# Designing a minibinder against a Cellvibrionales Nudix protein

Target, a Nudix hydrolase domain-containing protein from Cellvibrionales: MKNLSTKHYKTARCILYAEDKFLLAIHHHAKAKSKGKWGLPGGRTESGEHLEDTVRRELTEELKIHVGDLHKIGDYPHNDRWHRIYGAECHGQIQSFDRKELQEIAWYSLDQVFGLHESHQLHAGWEYAAMCEFERILNPVELI

Starting design, an 88-residue minibinder: DIEFNLRMLKGMGYDITEEEIRIIIKFLVENGITKPSHDAEYLESPKFKKIVKKLLKKLGRSEKDLSQIQFLIPQLRLSAEEYAEVLQ

The target site has a helical face, including Phe114, His117, Glu118, Trp126, Tyr128 and Ala129, with loop residue His120 nearby. It also has a strand face, including Asp75, Tyr76, Pro77 and Trp82. The binder's helix 1 lies on the former, while helices 3 and 5 and the loop before helix 3 meet the latter.

Nothing here is measured: all structures and effects on binding are model predictions. Each candidate carries substitutions in the binder and is compared with the template, the best design so far.

## p.Leu43Ile, p.Glu44Lys and p.Tyr83Phe

The modelled interface improves, and this candidate becomes the template. In helix 3, Ile43 and Lys44 both rest against target Trp82, although Lys44 gives up the glutamate's hydrogen bond to that ring and its contact with target Leu4. Position 83, in helix 6, leaves target Ile144, while binder His38 gains contact with target Glu133. These contacts do not clearly explain the improvement.

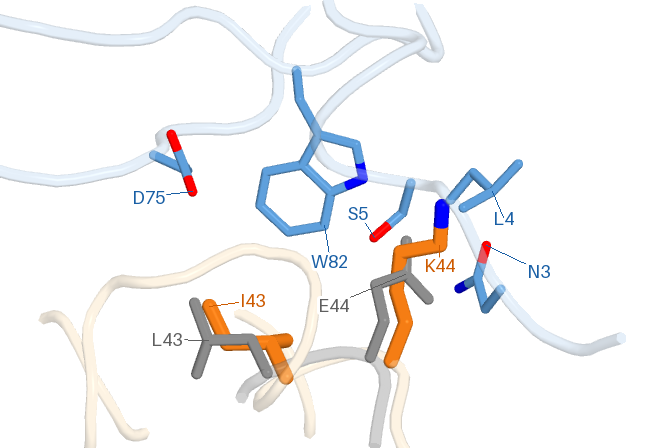
Close-up of p.Glu44Lys and p.Leu43Ile near target Leu4, Asp75 and Trp82, with old side chains gray, new ones orange and target residues blue. Throughout, dashed lines are the polar contacts of just the one model drawn; only those that persist from model to model count as bonds in the text.

## p.Arg7Lys, p.His38Tyr and p.Lys44Ser

This candidate scores far below the template, and the model cannot place it reliably. In the template, Arg7 of helix 1 lies against target Phe114 and forms a salt bridge with target Glu118, loop residue His38 hydrogen-bonds to target Tyr76, and Lys44 touches target Trp82. Any of these could be disrupted.

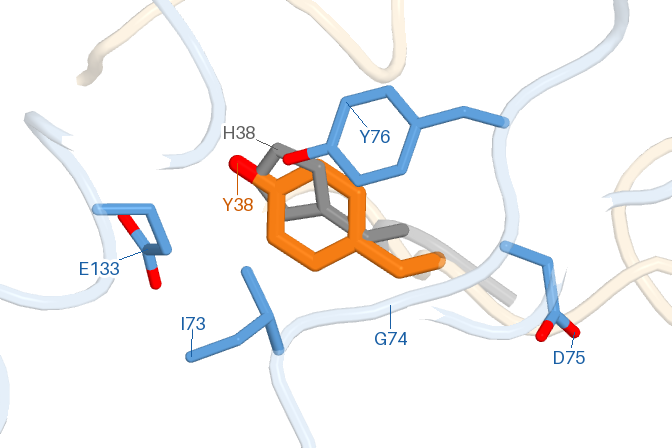
Position 38 with p.His38Tyr, near target Asp75, Tyr76 and Glu133.

## p.Arg7Val, p.Ile43Val and p.Arg77Glu

The modelled interface deteriorates sharply, and no dependable binding arrangement emerges. Valine has neither the reach nor the charge to pair with target Glu118 as Arg7 does, a plausible cause. However, position 43 also offers less surface to target Trp82, and loop position 77, which has no lasting target contact in the template, reverses charge.

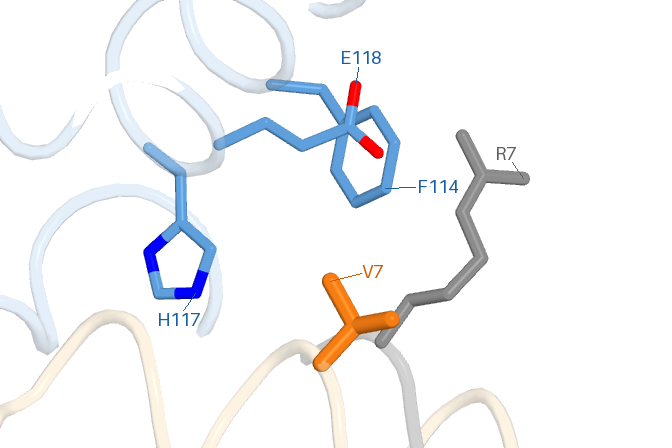
The p.Arg7Val substitution beside target Phe114, His117 and Glu118.

## p.Ile43Leu, p.Lys44Glu and p.Leu66Met

The score is essentially unchanged, so the template stays. Leu43 covers target Trp82 as isoleucine does, Glu44 recovers its hydrogen bond to that ring, and position 66 in helix 5 remains off the interface. Binder Phe4 and Met8 gain contacts with target Phe114 and Tyr128, while His38 loses target Glu133. Either leucine or isoleucine appears acceptable at 43.

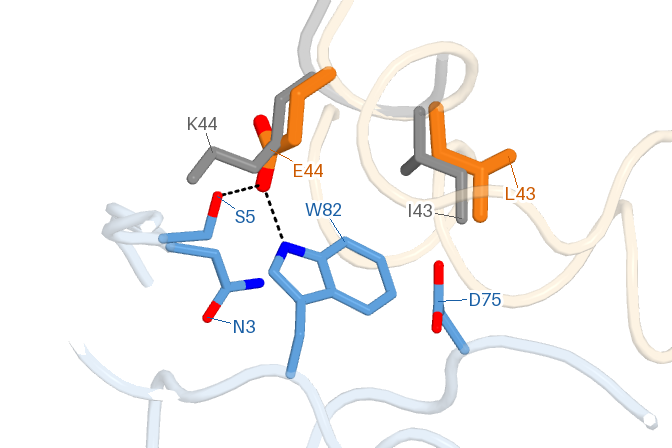
Substitutions p.Lys44Glu and p.Ile43Leu near target Asp75 and Trp82.

## p.Leu6Ala, p.Ile33Leu and p.Lys44Glu

This combination scores about level with the template and is not adopted. Glu44 hydrogen-bonds to target Trp82 and the backbone of target Leu4, but binder Asp39 loses a salt bridge with target Lys72, so gains and losses may cancel. Positions 6, in helix 1, and 33, in a loop, make no persistent target contact before or after.

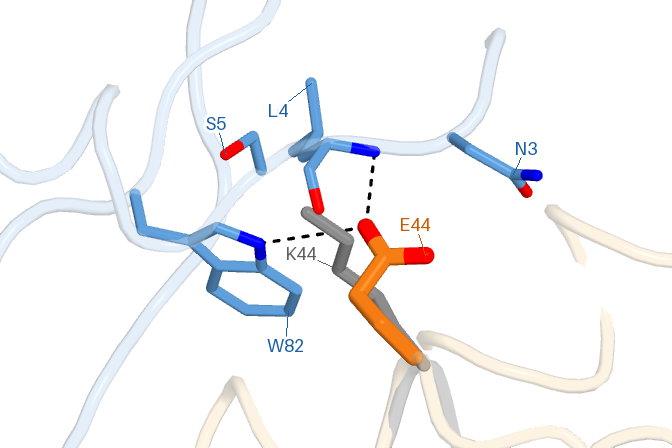
A view of p.Lys44Glu with target Leu4, Ser5 and Trp82.

## p.Arg7Gln, p.Leu78Phe and p.Ser79Arg

Together these are expected to reduce affinity greatly. Neutral Gln7 forfeits the salt bridge with target Glu118 and only grazes target Phe114 and His117. In the loop after helix 5, Phe78 makes no lasting target contact and Arg79 merely brushes target Leu143, leaving the loss of arginine at 7 as the likeliest explanation.

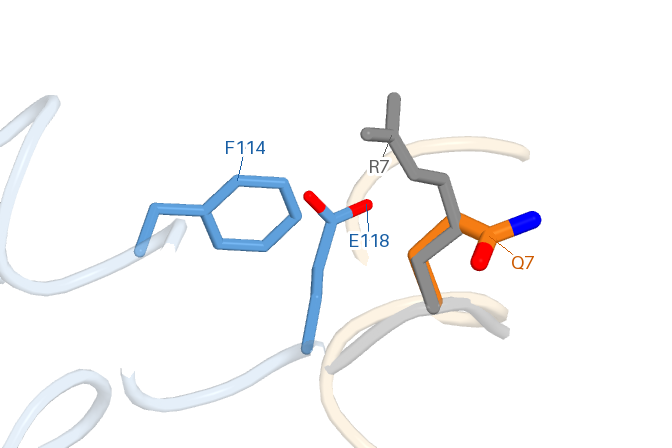
Position 7 with p.Arg7Gln, beside target Phe114 and Glu118.

## p.Met8Gln and p.Gln75Phe

The pair is inferior by the score. In helix 1, Gln8 keeps the backbone hydrogen bond to target His117 but loses methionine's hydrophobic contact with target Ala129. Phe75, in helix 5, extends beyond target Tyr76 to Trp126 and Ala129, yet binder His38 loses its hydrogen bond to that tyrosine. The added aromatic packing apparently does not compensate.

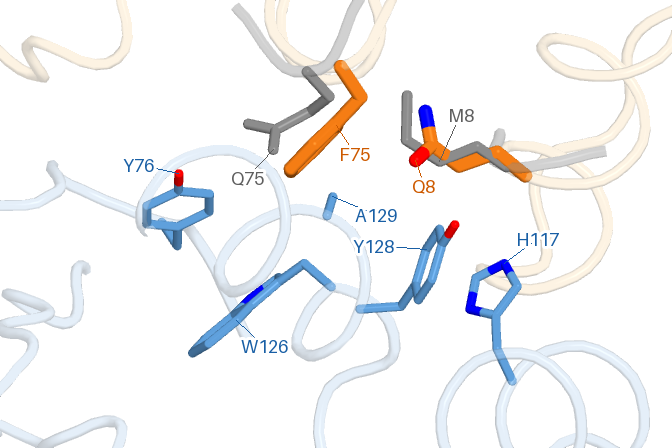
Substitutions p.Gln75Phe and p.Met8Gln among target Tyr76, His117, Trp126 and Ala129.

## p.Arg7Met, p.Lys10Tyr and p.Asp39Glu

These substitutions are expected to hurt considerably. Met7 is long but uncharged, so it cannot form the salt bridge with target Glu118, and it only skims target Phe114. Tyr10 in helix 1 is as peripheral as the lysine it replaces. Loop residue Glu39 keeps the salt bridge with target Lys72 and adds one with target Arg84, but still sits near the like-charged target Asp75. The evidence again points toward position 7.

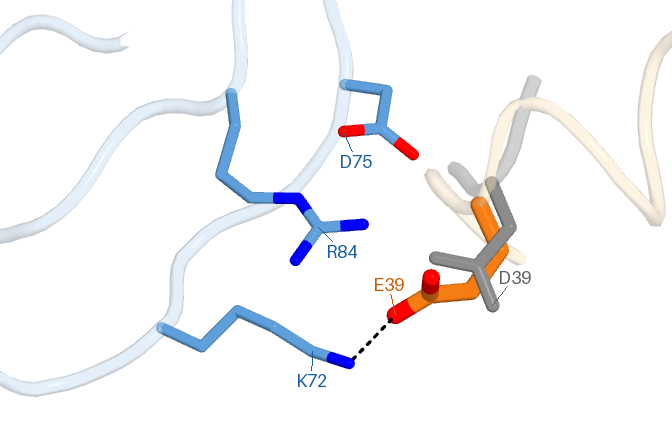
The p.Asp39Glu substitution among target Lys72, Asp75 and Arg84.

## p.Lys44Glu and p.Ser79Thr

This candidate scores above the template and replaces it. Where lysine only leans on target Trp82, Glu44 also accepts a hydrogen bond from the indole and forms a salt bridge with target Lys7. Thr79, like serine, has no stable target contact. Earlier candidates restoring Glu44 lack this salt bridge and score level, so it may matter here, but the threonine's contribution cannot be separated.

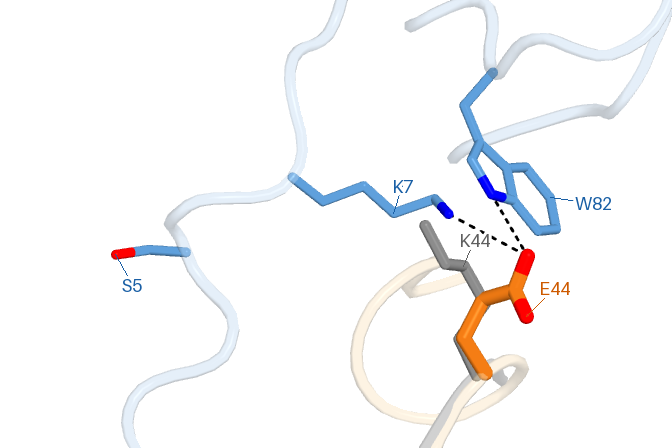
Position 44 with p.Lys44Glu, near target Ser5, Lys7 and Trp82.

## p.Met12Leu, p.Glu44Asp and p.Phe71Tyr

The modelled interface deteriorates. Leu12 in helix 1 retains contact with target His117, Gly125 and Trp126, and Tyr71 in helix 5 stays against target Pro77 and Trp82. Asp44 still hydrogen-bonds to target Trp82 but loses the salt bridge with target Lys7, perhaps because it is one methylene shorter.

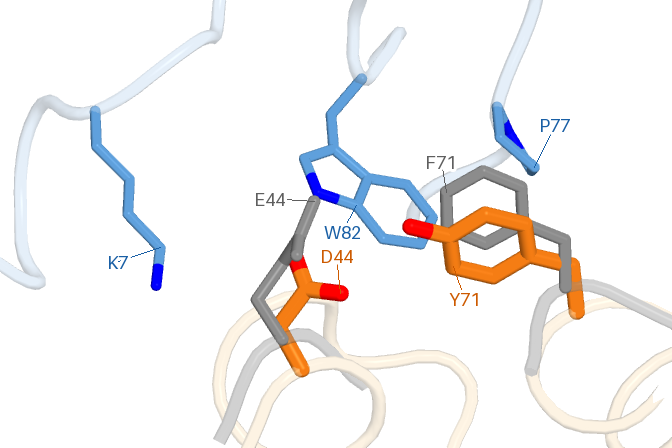
Substitutions p.Glu44Asp and p.Phe71Tyr around target Lys7, Pro77 and Trp82.

## p.Met8Gln, p.Lys10Gln and p.Ile43Met

By the score this candidate is far inferior, and its placement on the target is uncertain. Polar glutamine probably suits target Tyr128 and Ala129 less well than Met8 does. The changes at peripheral position 10 and at position 43, against target Trp82, may also contribute.

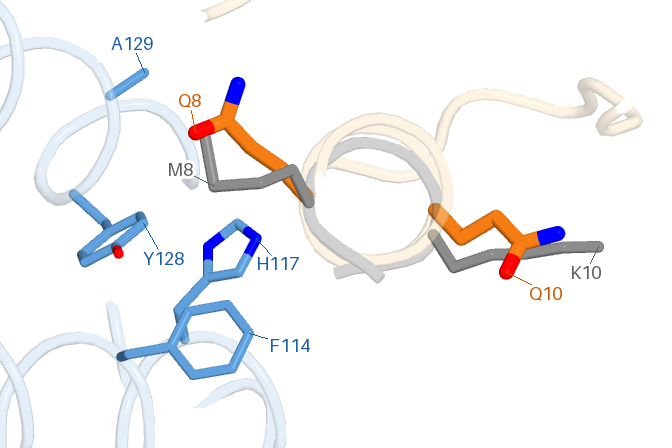
Substitutions p.Met8Gln and p.Lys10Gln near target Phe114, His117, Tyr128 and Ala129.

## p.Gly11Ser and p.Glu41Asp

A large reduction in affinity is expected. Ser11 keeps glycine's backbone hydrogen bond to target His120 but presses a side chain against target His117, and binder Met8 loses contact with target Ala129. This suggests that helix 1 has little room here. In helix 3, Asp41 loses only faint contacts with target Leu4 and Tyr9.

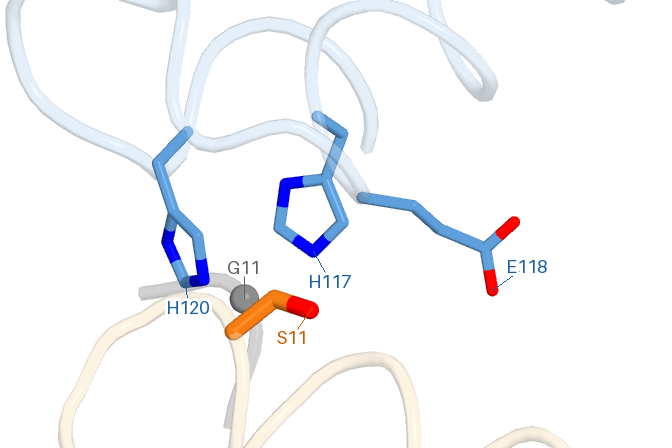
The p.Gly11Ser substitution beside target His117, Glu118 and His120.

## p.Ile33Ser and p.His38Leu

These loop substitutions are expected to hurt. Leu38 preserves the main-chain hydrogen bond with target Asp75 and touches target Tyr76 and Glu133, but its hydrocarbon side chain cannot hydrogen-bond to the tyrosine. Ser33 stays off the interface, though losing isoleucine could weaken the binder's own packing.

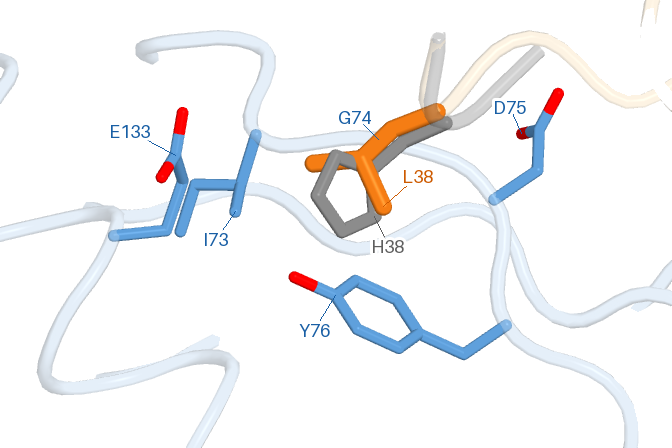
Position 38 with p.His38Leu, near target Asp75, Tyr76 and Glu133.

## p.Phe4Trp, p.Arg7Lys and p.Ala40Asp

The score falls far below the template's, with no trustworthy model of the complex. Ala40 in helix 3 normally nestles among target Tyr9, Asp75 and Trp82, where aspartate would probably bring crowding and charge repulsion. Replacing Arg7 and enlarging Phe4, which lies against target Phe114 and Tyr128, could also unsettle helix 1.

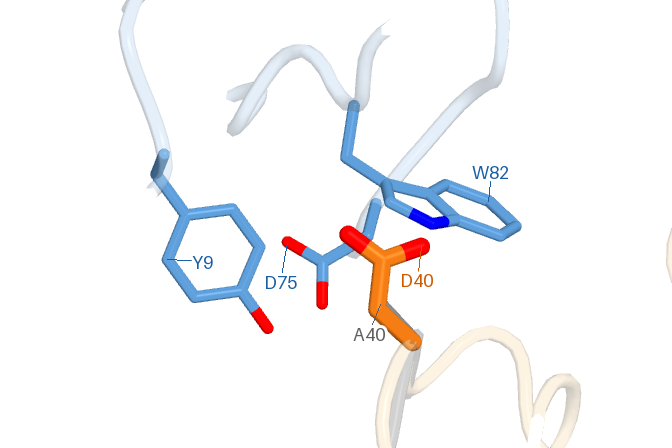
The p.Ala40Asp substitution near target Tyr9, Asp75 and Trp82, with the candidate superimposed on the template's pose.

## p.Ile33Ser and p.Ser67Asp

Here the modelled interface deteriorates markedly. Neither loop position 33 nor position 67 in helix 5 holds a target contact before or after, yet the binder shifts and its Gln75 leaves target Tyr76. Direct contacts do not explain this, so an effect on the binder's fold is possible.

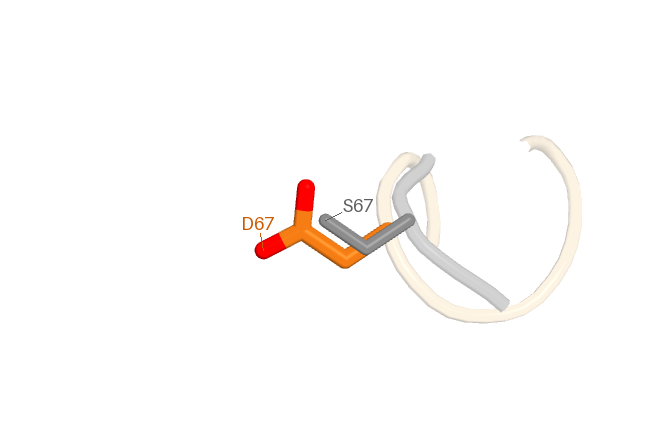
The p.Ser67Asp substitution, with the template superimposed on the candidate's pose and no target residue near enough to draw.

## p.Ala40His, p.Glu41Val and p.Gln75Trp

This set is expected to reduce affinity substantially. His40 adds a hydrogen bond to target Tyr9, Val41 drops glutamate's marginal contacts, and Trp75 spreads from target Tyr76 onto Trp126, Ala129 and Ala130. Meanwhile, binder His38 loses both its packing and its hydrogen bond with target Tyr76. Phe75 accompanies the same hydrogen-bond loss, suggesting that a large ring at 75 disturbs it.

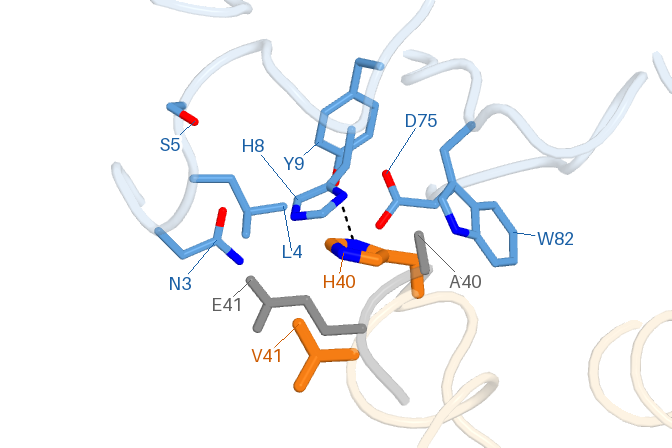
Substitutions p.Ala40His and p.Glu41Val near target Leu4, Tyr9, Asp75 and Trp82.

## The final design

The best design comes from the candidate with p.Lys44Glu and p.Ser79Thr: DIEFNLRMLKGMGYDITEEEIRIIIKFLVENGITKPSHDAEYIESPKFKKIVKKLLKKLGRSEKDLSQIQFLIPQLRLTAEEFAEVLQ

It scores above the start and has a confidently predicted interface. With Glu44 restored, its net substitutions are p.Leu43Ile, p.Ser79Thr and p.Tyr83Phe, none tested alone.

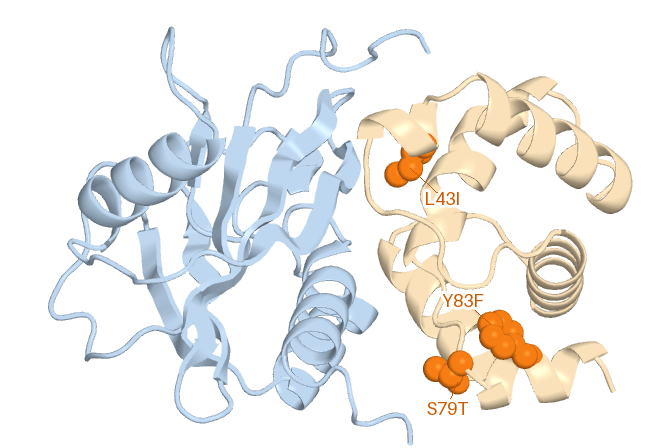
The final complex, with the target pale blue, the binder pale orange and side chains differing from the start as orange spheres.

## What this target wants from a binder

Because substitutions come in groups, these preferences are inferences. On the helical face, the predictions favor binder Arg7, which combines packing against target Phe114 with a salt bridge to target Glu118. Every candidate replacing it, even with lysine, scores far lower. They also favor hydrophobic Phe4, Met8 and Met12 around it, and glycine at 11, where space looks tight.

On the strand face, the predictions favor binder His38 for hydrogen bonding to target Tyr76, and a small residue at 40. Target Trp82 is best served by leucine or isoleucine at 43, phenylalanine at 71, and glutamate at 44, which can also reach target Lys7.

The predictions argue against glutamine at 8, bulk or negative charge at 40, and large aromatics replacing Gln75. They also advise care away from the interface, since serine at 33 appears only in lower-scoring candidates.